# Minibinder mutations against a PucR helix-turn-helix domain

The target is the PucR C-terminal helix-turn-helix domain-containing protein from Geodermatophilaceae.

Target sequence: MLLDTLAAFLAADGSPTRAADELCCHRNTVMHRLRRIESLTGHEVTDPRARLLWHLALLGTRALCPHRGPA

Starting minibinder: SMRKKIKKKVKKQLKPHKKEFKKLKKKLKKAEKADDDDKIDEAKLLIYGLAKSRLKELFEENPEIEEYADDVAEIVNEELAKIQ

Backbone model:
């Protein structure tokens, strides 16, 4: 839930509305989950600099956190 | 070469945090064994957050390598892949 929301938000170029459409949920649900991610990690999520750093972090941790699910 | 310079800086940045990455990887594996989706998400987010923190500091200390951000991320991935 939280990971899917982060990924959708980053892929939507920081648009909560487009992320909500992708996730088939309400915009308020996206915003609550983003705040939860900030609380859990201690890191900002929404500003453009934070989004860049999150994107790079996802790329840089693929080996530790393989995204190859039940494909 | 620039890639070798970046790799040296990445290694230096990651070295003091290697044990924390290992601890979080163990937390992830424990959550996966328990099939606890919330704990899996939490562990992954903590790993991502640690990596974000290391990249932020790396670029603050070495602003000249930020234009090579994709290469930096790839080298970080290569170095973290070595963690058991």
């Amino acid at each position: 839930m939280l990971l899917d929301t982060l990924a959708a938000f980053l892929a939507a170029d920081g648009s909560p509305t487009r992320a909500a459409d992708e996730l088939c949920c309400h915009r308020n649900t996206v915003m609550h989950r983003l705040r939860r991610i900030e609380s859990l990690t201690g890191h900002e999520v929404t500003d453009p600099r934070a989004r860049l750093l999150w994107h790079l972090a996802l790329l840089g941790t693929r080996a530790l956190c393989p995204h190859r699910g039940p494909a | 070469s620039m890639r070798k310079k970046i790799k040296k800086k990445v290694k230096k940045q990651l070295k003091p945090h290697k044990k924390e990455f290992k601890k979080l990887k163990k937390k992830l594996k424990k959550a996966e064994k328990a099939d606890d989706d919330d704990k899996i998400d939490e562990a992954k987010l903590l790993i991502y957050g640690l990596a974000k923190s290391r990249l932020k500091e790396l670029f603050e200390e070495n602003p000249e390598i930020e234009e090579y951000a994709d290469d930096v991320a790839e080298i970080v991935n290569e170095e973290l892949a070595k963690i058991q």

All structures and effects on binding here are computed rather than measured, and they may be mistaken.

1. The first candidate is K52F/E66Y. The binder's Lys52, in helix 3, lies against target His43, Ala50, Leu53 and Trp54, and its loop residue Glu66 forms a salt bridge with target Arg49. The pair is predicted to be harmless but no improvement, so the starting design remains the reference. Phe52 keeps the lysine's neighbours, while Tyr66 trades the salt bridge for contact with target Leu52. The mutations may each do little, or they may offset one another.

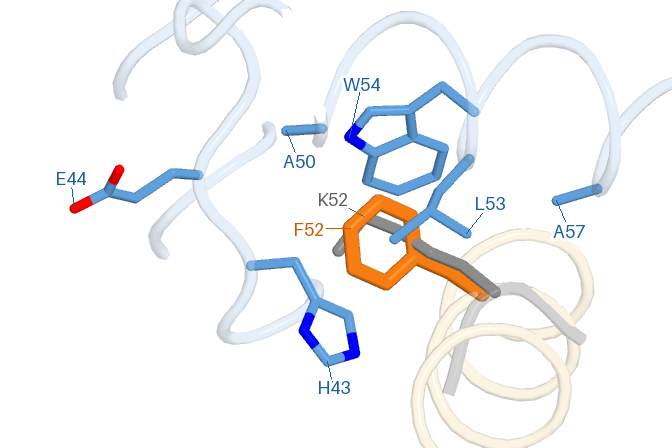
K52F, with the old side chain in gray, the new one in orange, and target residues including His43, Ala50, Leu53 and Trp54 in blue. These views use one predicted model apiece and draw its polar contacts as dashes; the text counts only contacts that most of the models share.

2. L55I changes a helix 3 leucine that touches target Leu56 and Ala57. Predicted stability is about the same, and the reference stands. Ile55 still meets Leu56 but no longer Ala57, suggesting that a hydrophobic side chain of equal size can serve despite different branching.

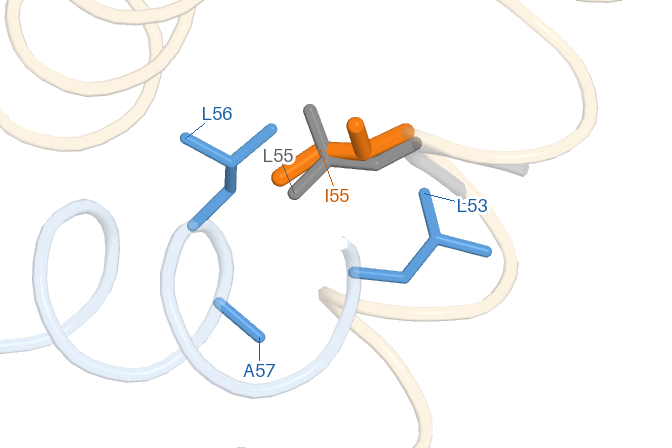
L55I beside target Leu53, Leu56 and Ala57.

3. L55W replaces the same leucine, next to target Leu56 and Ala57, with tryptophan. This is predicted to destabilize the complex strongly. Trp55 keeps both contacts and adds a hydrogen bond to the Leu56 backbone, and binder Leu80 reaches target Thr61. The contacts do not explain the loss, though the indole may be too bulky to sit comfortably.

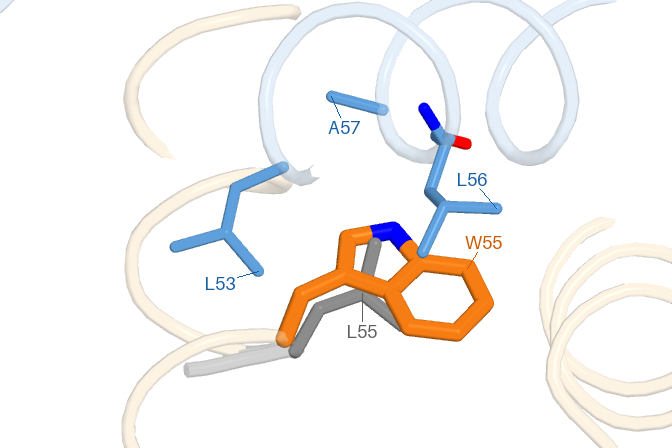
L55W with target Leu53, Leu56 and Ala57.

4. In A51F/N77Y, the binder gives up Ala51, which faces target Ala57, and Asn77 in helix 4. The asparagine rests against target Gly60 and Arg62, makes a backbone-to-backbone hydrogen bond with Gly60, and bonds to the backbone of Arg62 and Ala63. The candidate is predicted to be very harmful. Both rings now meet Gly60 and Thr61, the hydrogen bonds at 77 vanish, and binder Ile47 and Val76 lose target contacts. The rings probably push the helices apart, but their effects cannot be separated.

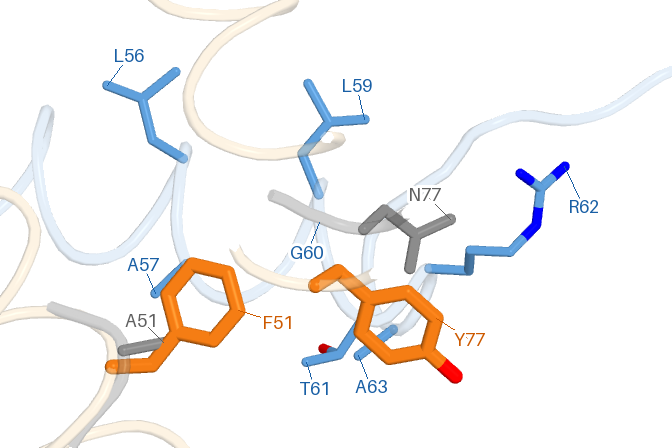
A51F/N77Y near target Ala57, Gly60, Thr61, Arg62 and Ala63.

5. N77D puts aspartate in place of the asparagine that bonds to the target backbone at Gly60, Arg62 and Ala63. The swap is predicted to be harmless, with no gain over the reference. Asp77 reproduces the contacts, probably because it has nearly the same shape and can likewise accept hydrogen bonds from backbone amides.

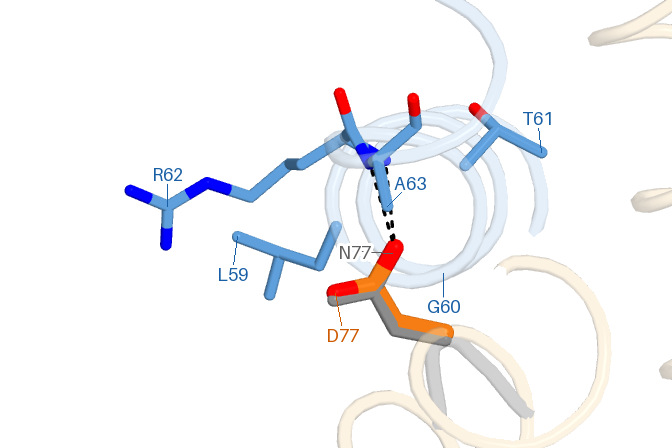
N77D alongside target Gly60, Arg62 and Ala63.

6. G49W adds a side chain at binder Gly49, whose backbone is hydrogen-bonded to target His43. The mutation is predicted to destabilize the complex severely. No reliable bound arrangement emerges, so new contacts cannot be described. Helix 3 presumably passes too close to the target here to admit an indole.

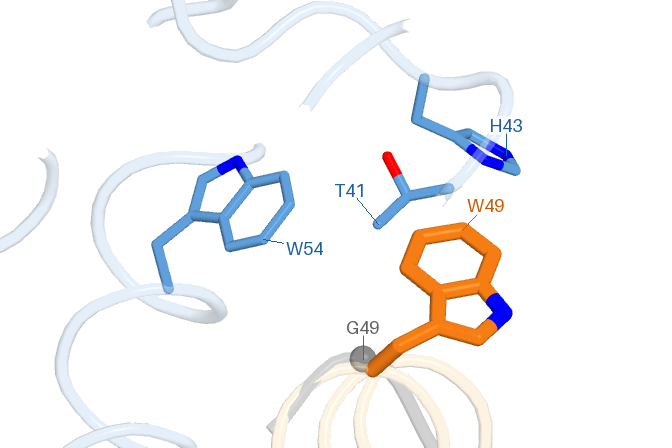
G49W with target Thr41, His43 and Trp54.

7. K52R exchanges the lysine lying along target His43, Ala50, Leu53 and Trp54 for another basic residue. Predicted binding is essentially unchanged, and the lysine stays. Arg52 keeps those neighbours and bonds to the backbone of target Glu44, while binder Asp41 loses its bond to target Met1. Both long side chains can probably cover this largely nonpolar patch with their carbon stems.

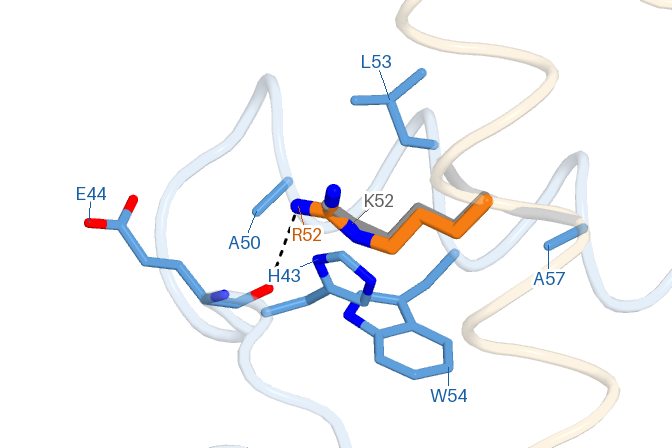
K52R among target His43, Glu44, Ala50, Leu53 and Trp54.

8. D70S/N77Q alters helix 4 at Asp70, which only grazes target Leu56, and at Asn77, the partner of target Gly60, Arg62 and Ala63. Together they are predicted to be very harmful. Ser70 has no lasting contact, and Gln77 stays with Gly60 but loses the bonds to Arg62 and Ala63. Elsewhere, binder Leu28 and Leu80 gain contacts and Asp41 releases target Met1. Glutamine may be too long for the geometry that asparagine and aspartate satisfy, although D70S could contribute.

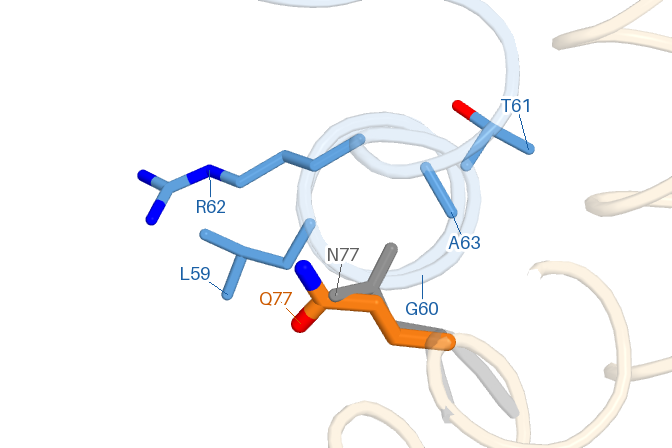
N77Q near target Gly60, Arg62 and Ala63.

9. A51L enlarges the binder alanine opposite target Ala57. This candidate is predicted to destabilize the complex greatly. Leu51 extends to target Gly60 and Thr61, as phenylalanine did, and binder Leu55 loses touch with Ala57. The gap seems to fit only a small residue, so crowding at 51 may also account for much of the A51F/N77Y result.

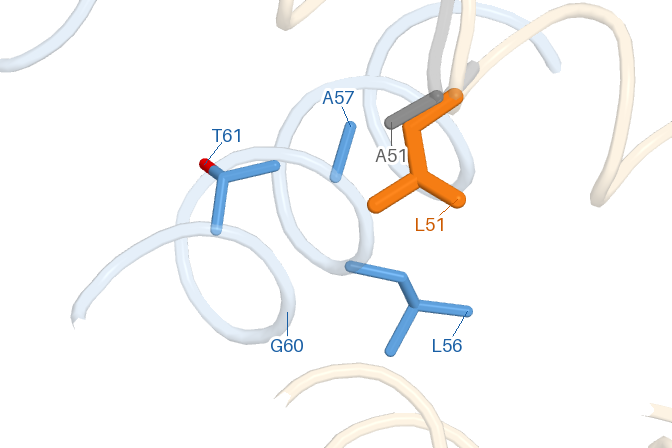
A51L facing target Ala57, Gly60 and Thr61.

10. L55A shortens the binder leucine that covers target Leu56 and Ala57. The mutation is predicted to be highly harmful. Ala55 reaches neither residue and merely brushes target Leu53, probably leaving a hydrophobic gap. Taken with isoleucine and tryptophan, this points to a need for a medium-sized aliphatic side chain.

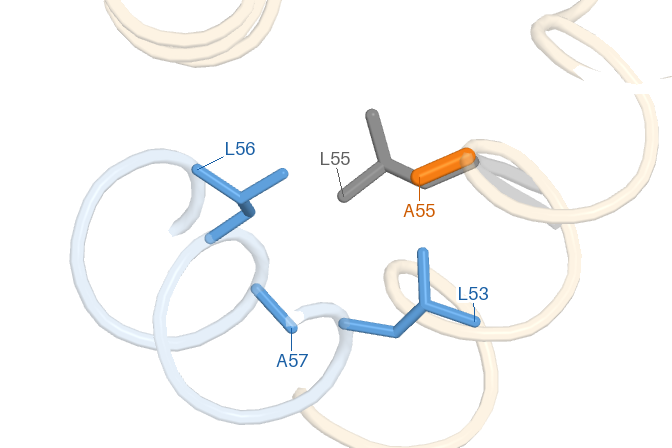
L55A next to target Leu53, Leu56 and Ala57.

11. K56M/E74K changes binder Lys56, which leans on target Leu53, and Glu74, which forms a salt bridge with target Arg62. The combination is predicted to be neutral and is not kept. Met56 holds the Leu53 contact, Lys74 has no steady partner, and binder Lys52 gains a hydrogen bond to target His43. Either the salt bridge matters little or the other changes make up for it.

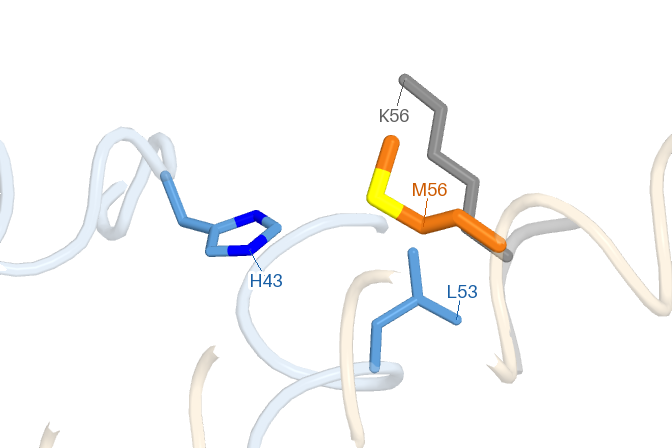
K56M with target His43 and Leu53.

12. F59Y adds a hydroxyl to the helix 3 phenylalanine that sits against target Leu53 and Leu56. Predicted stability falls sharply. Tyr59 touches the same leucines, so the contacts offer no explanation. The hydroxyl may be crowded, or shielded from water without a hydrogen-bond partner.

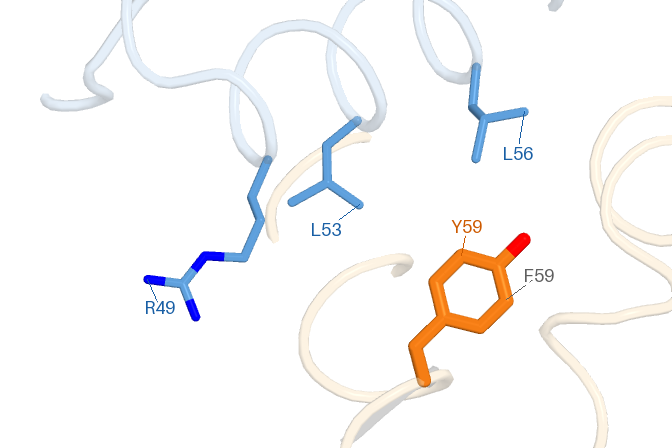
F59Y near target Arg49, Leu53 and Leu56.

13. L45W replaces the binder leucine nestled among target Leu2, Leu3, Ile37 and Leu40. It is predicted to be harmless, without bettering the reference. Trp45 also reaches target Leu6, Thr41 and Trp54, but binder Asp41 loses its bonds to target Met1 and Leu2, and Glu42 leaves Leu40. The wider hydrophobic contact may be offset by these losses.

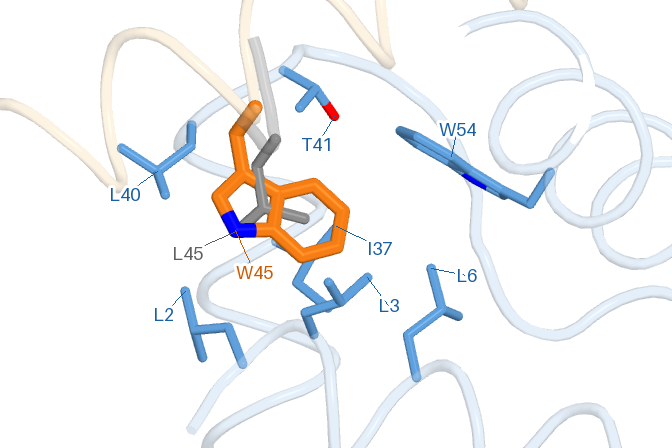
L45W among target Leu2, Leu3, Leu6, Ile37, Leu40, Thr41 and Trp54.

14. D41E/L46F changes binder Asp41, which hydrogen-bonds to the backbone of target Met1 and Leu2, and Leu46, which touches target Leu40. The pair is predicted to stabilize the complex and becomes the reference. Glu41 lies along Met1, Leu2 and Leu3 and bonds to the backbone of the latter two, while Phe46 meets Leu40 and Thr41. Binder Leu28 gains target Cys65, though Glu42 and Leu45 lose Leu40. The longer acid may better reach the exposed amides at the start of the target's first helix, but neither mutation is tested alone.

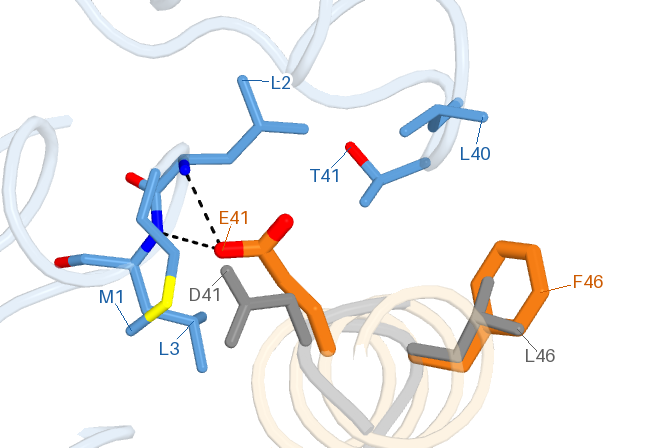
D41E/L46F with target Met1, Leu2, Leu3, Leu40 and Thr41.

15. F59W, made on the new reference, enlarges the binder ring that contacts target Leu53 and Leu56. It is predicted to be harmful, and Phe59 stays. Trp59 adds target Leu52, but binder Ile47 loses target Leu64. As with tyrosine, a larger ring bearing a polar group seems to fit less well than phenylalanine.

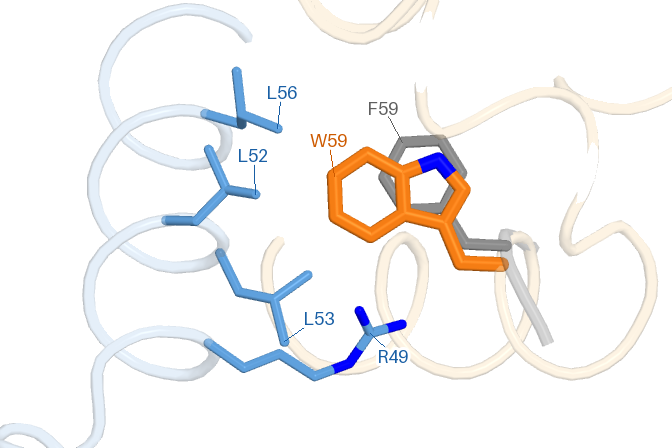
F59W beside target Leu52, Leu53 and Leu56.

16. L28F changes a helix 2 leucine that touches target Cys65. The predicted effect is negligible, and the reference is unchanged. Phe28 keeps that contact, while binder Ile83 gains target Leu64 and Ile47 loses it. This peripheral site appears to accept either hydrophobic residue.

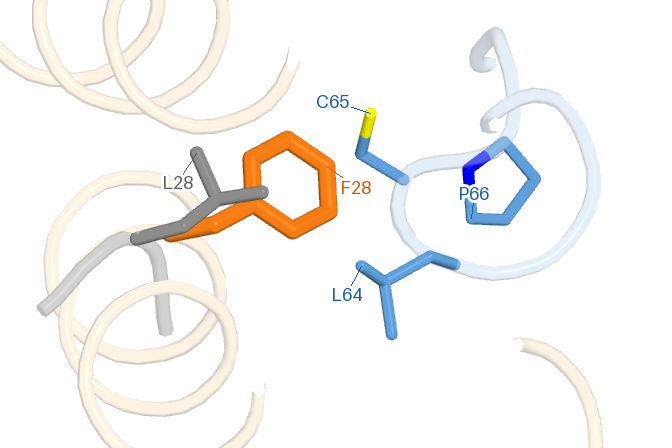
L28F near target Leu64, Cys65 and Pro66.

17. K52F, now without E66Y and on the D41E/L46F background, replaces the lysine against target His43, Ala50, Leu53 and Trp54. The mutation is predicted to be helpful and is carried forward. Phe52 has the same neighbours, while binder Leu45 shifts from target Leu2 to Leu40 and Thr41. An uncharged ring probably suits this patch better than lysine or arginine. In the first candidate, E66Y may have masked the benefit, or the benefit may depend on the new background.

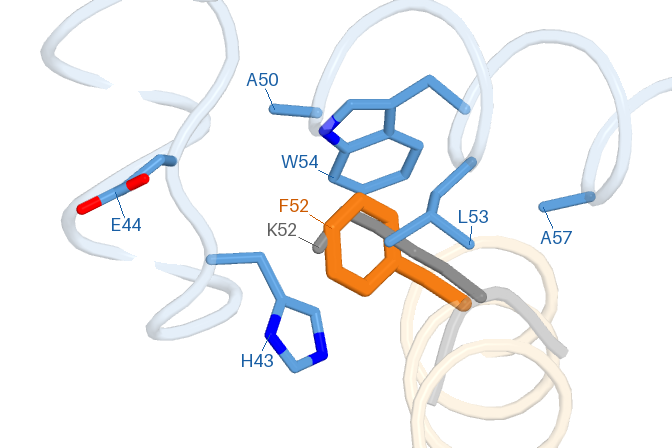
K52F amid target His43, Ala50, Leu53 and Trp54.

The best design overall is D41E/L46F/K52F, which is predicted to bind much better than the starting design, with a confidently modelled interface.

Final minibinder: SMRKKIKKKVKKQLKPHKKEFKKLKKKLKKAEKADDDDKIEEAKLFIYGLAFSRLKELFEENPEIEEYADDVAEIVNEELAKIQ

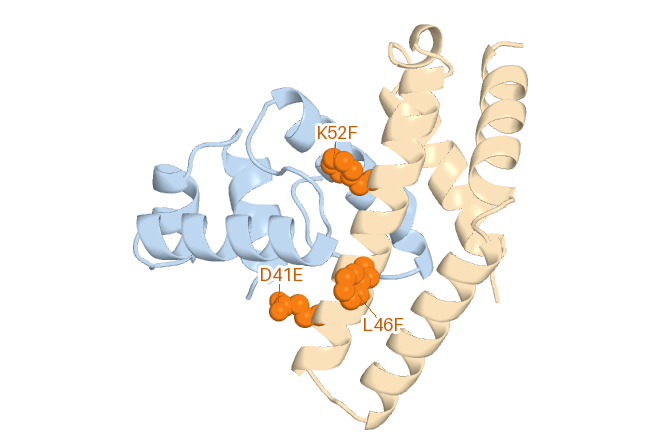
The final complex, with the target in pale blue, the binder in pale orange, and side chains that differ from the start as orange spheres.

Against this target, the predictions favor a closely fitted, mostly hydrophobic face on binder helix 3. Phe52 covers the patch around target Leu53 and Trp54, leucine or isoleucine at 55 meets target Leu56, and Phe59 lies against target Leu53 and Leu56. Position 45 takes leucine or tryptophan. Binder Ile47 and Tyr48, neither of them varied, rest against target Thr61 and Cys65, and Tyr48 also reaches Leu3, Trp54 and Leu58.

Polar contacts flank this face. The predictions favor asparagine or aspartate at binder position 77 for the target backbone at Arg62 and Ala63, and Glu41 for the target's N-terminus. Glu41 is supported only together with Phe46, which has no steady target contact in the final model. The predictions also favor keeping Gly49 and Ala51 small, and avoiding alanine or tryptophan at 55 and tyrosine or tryptophan at 59.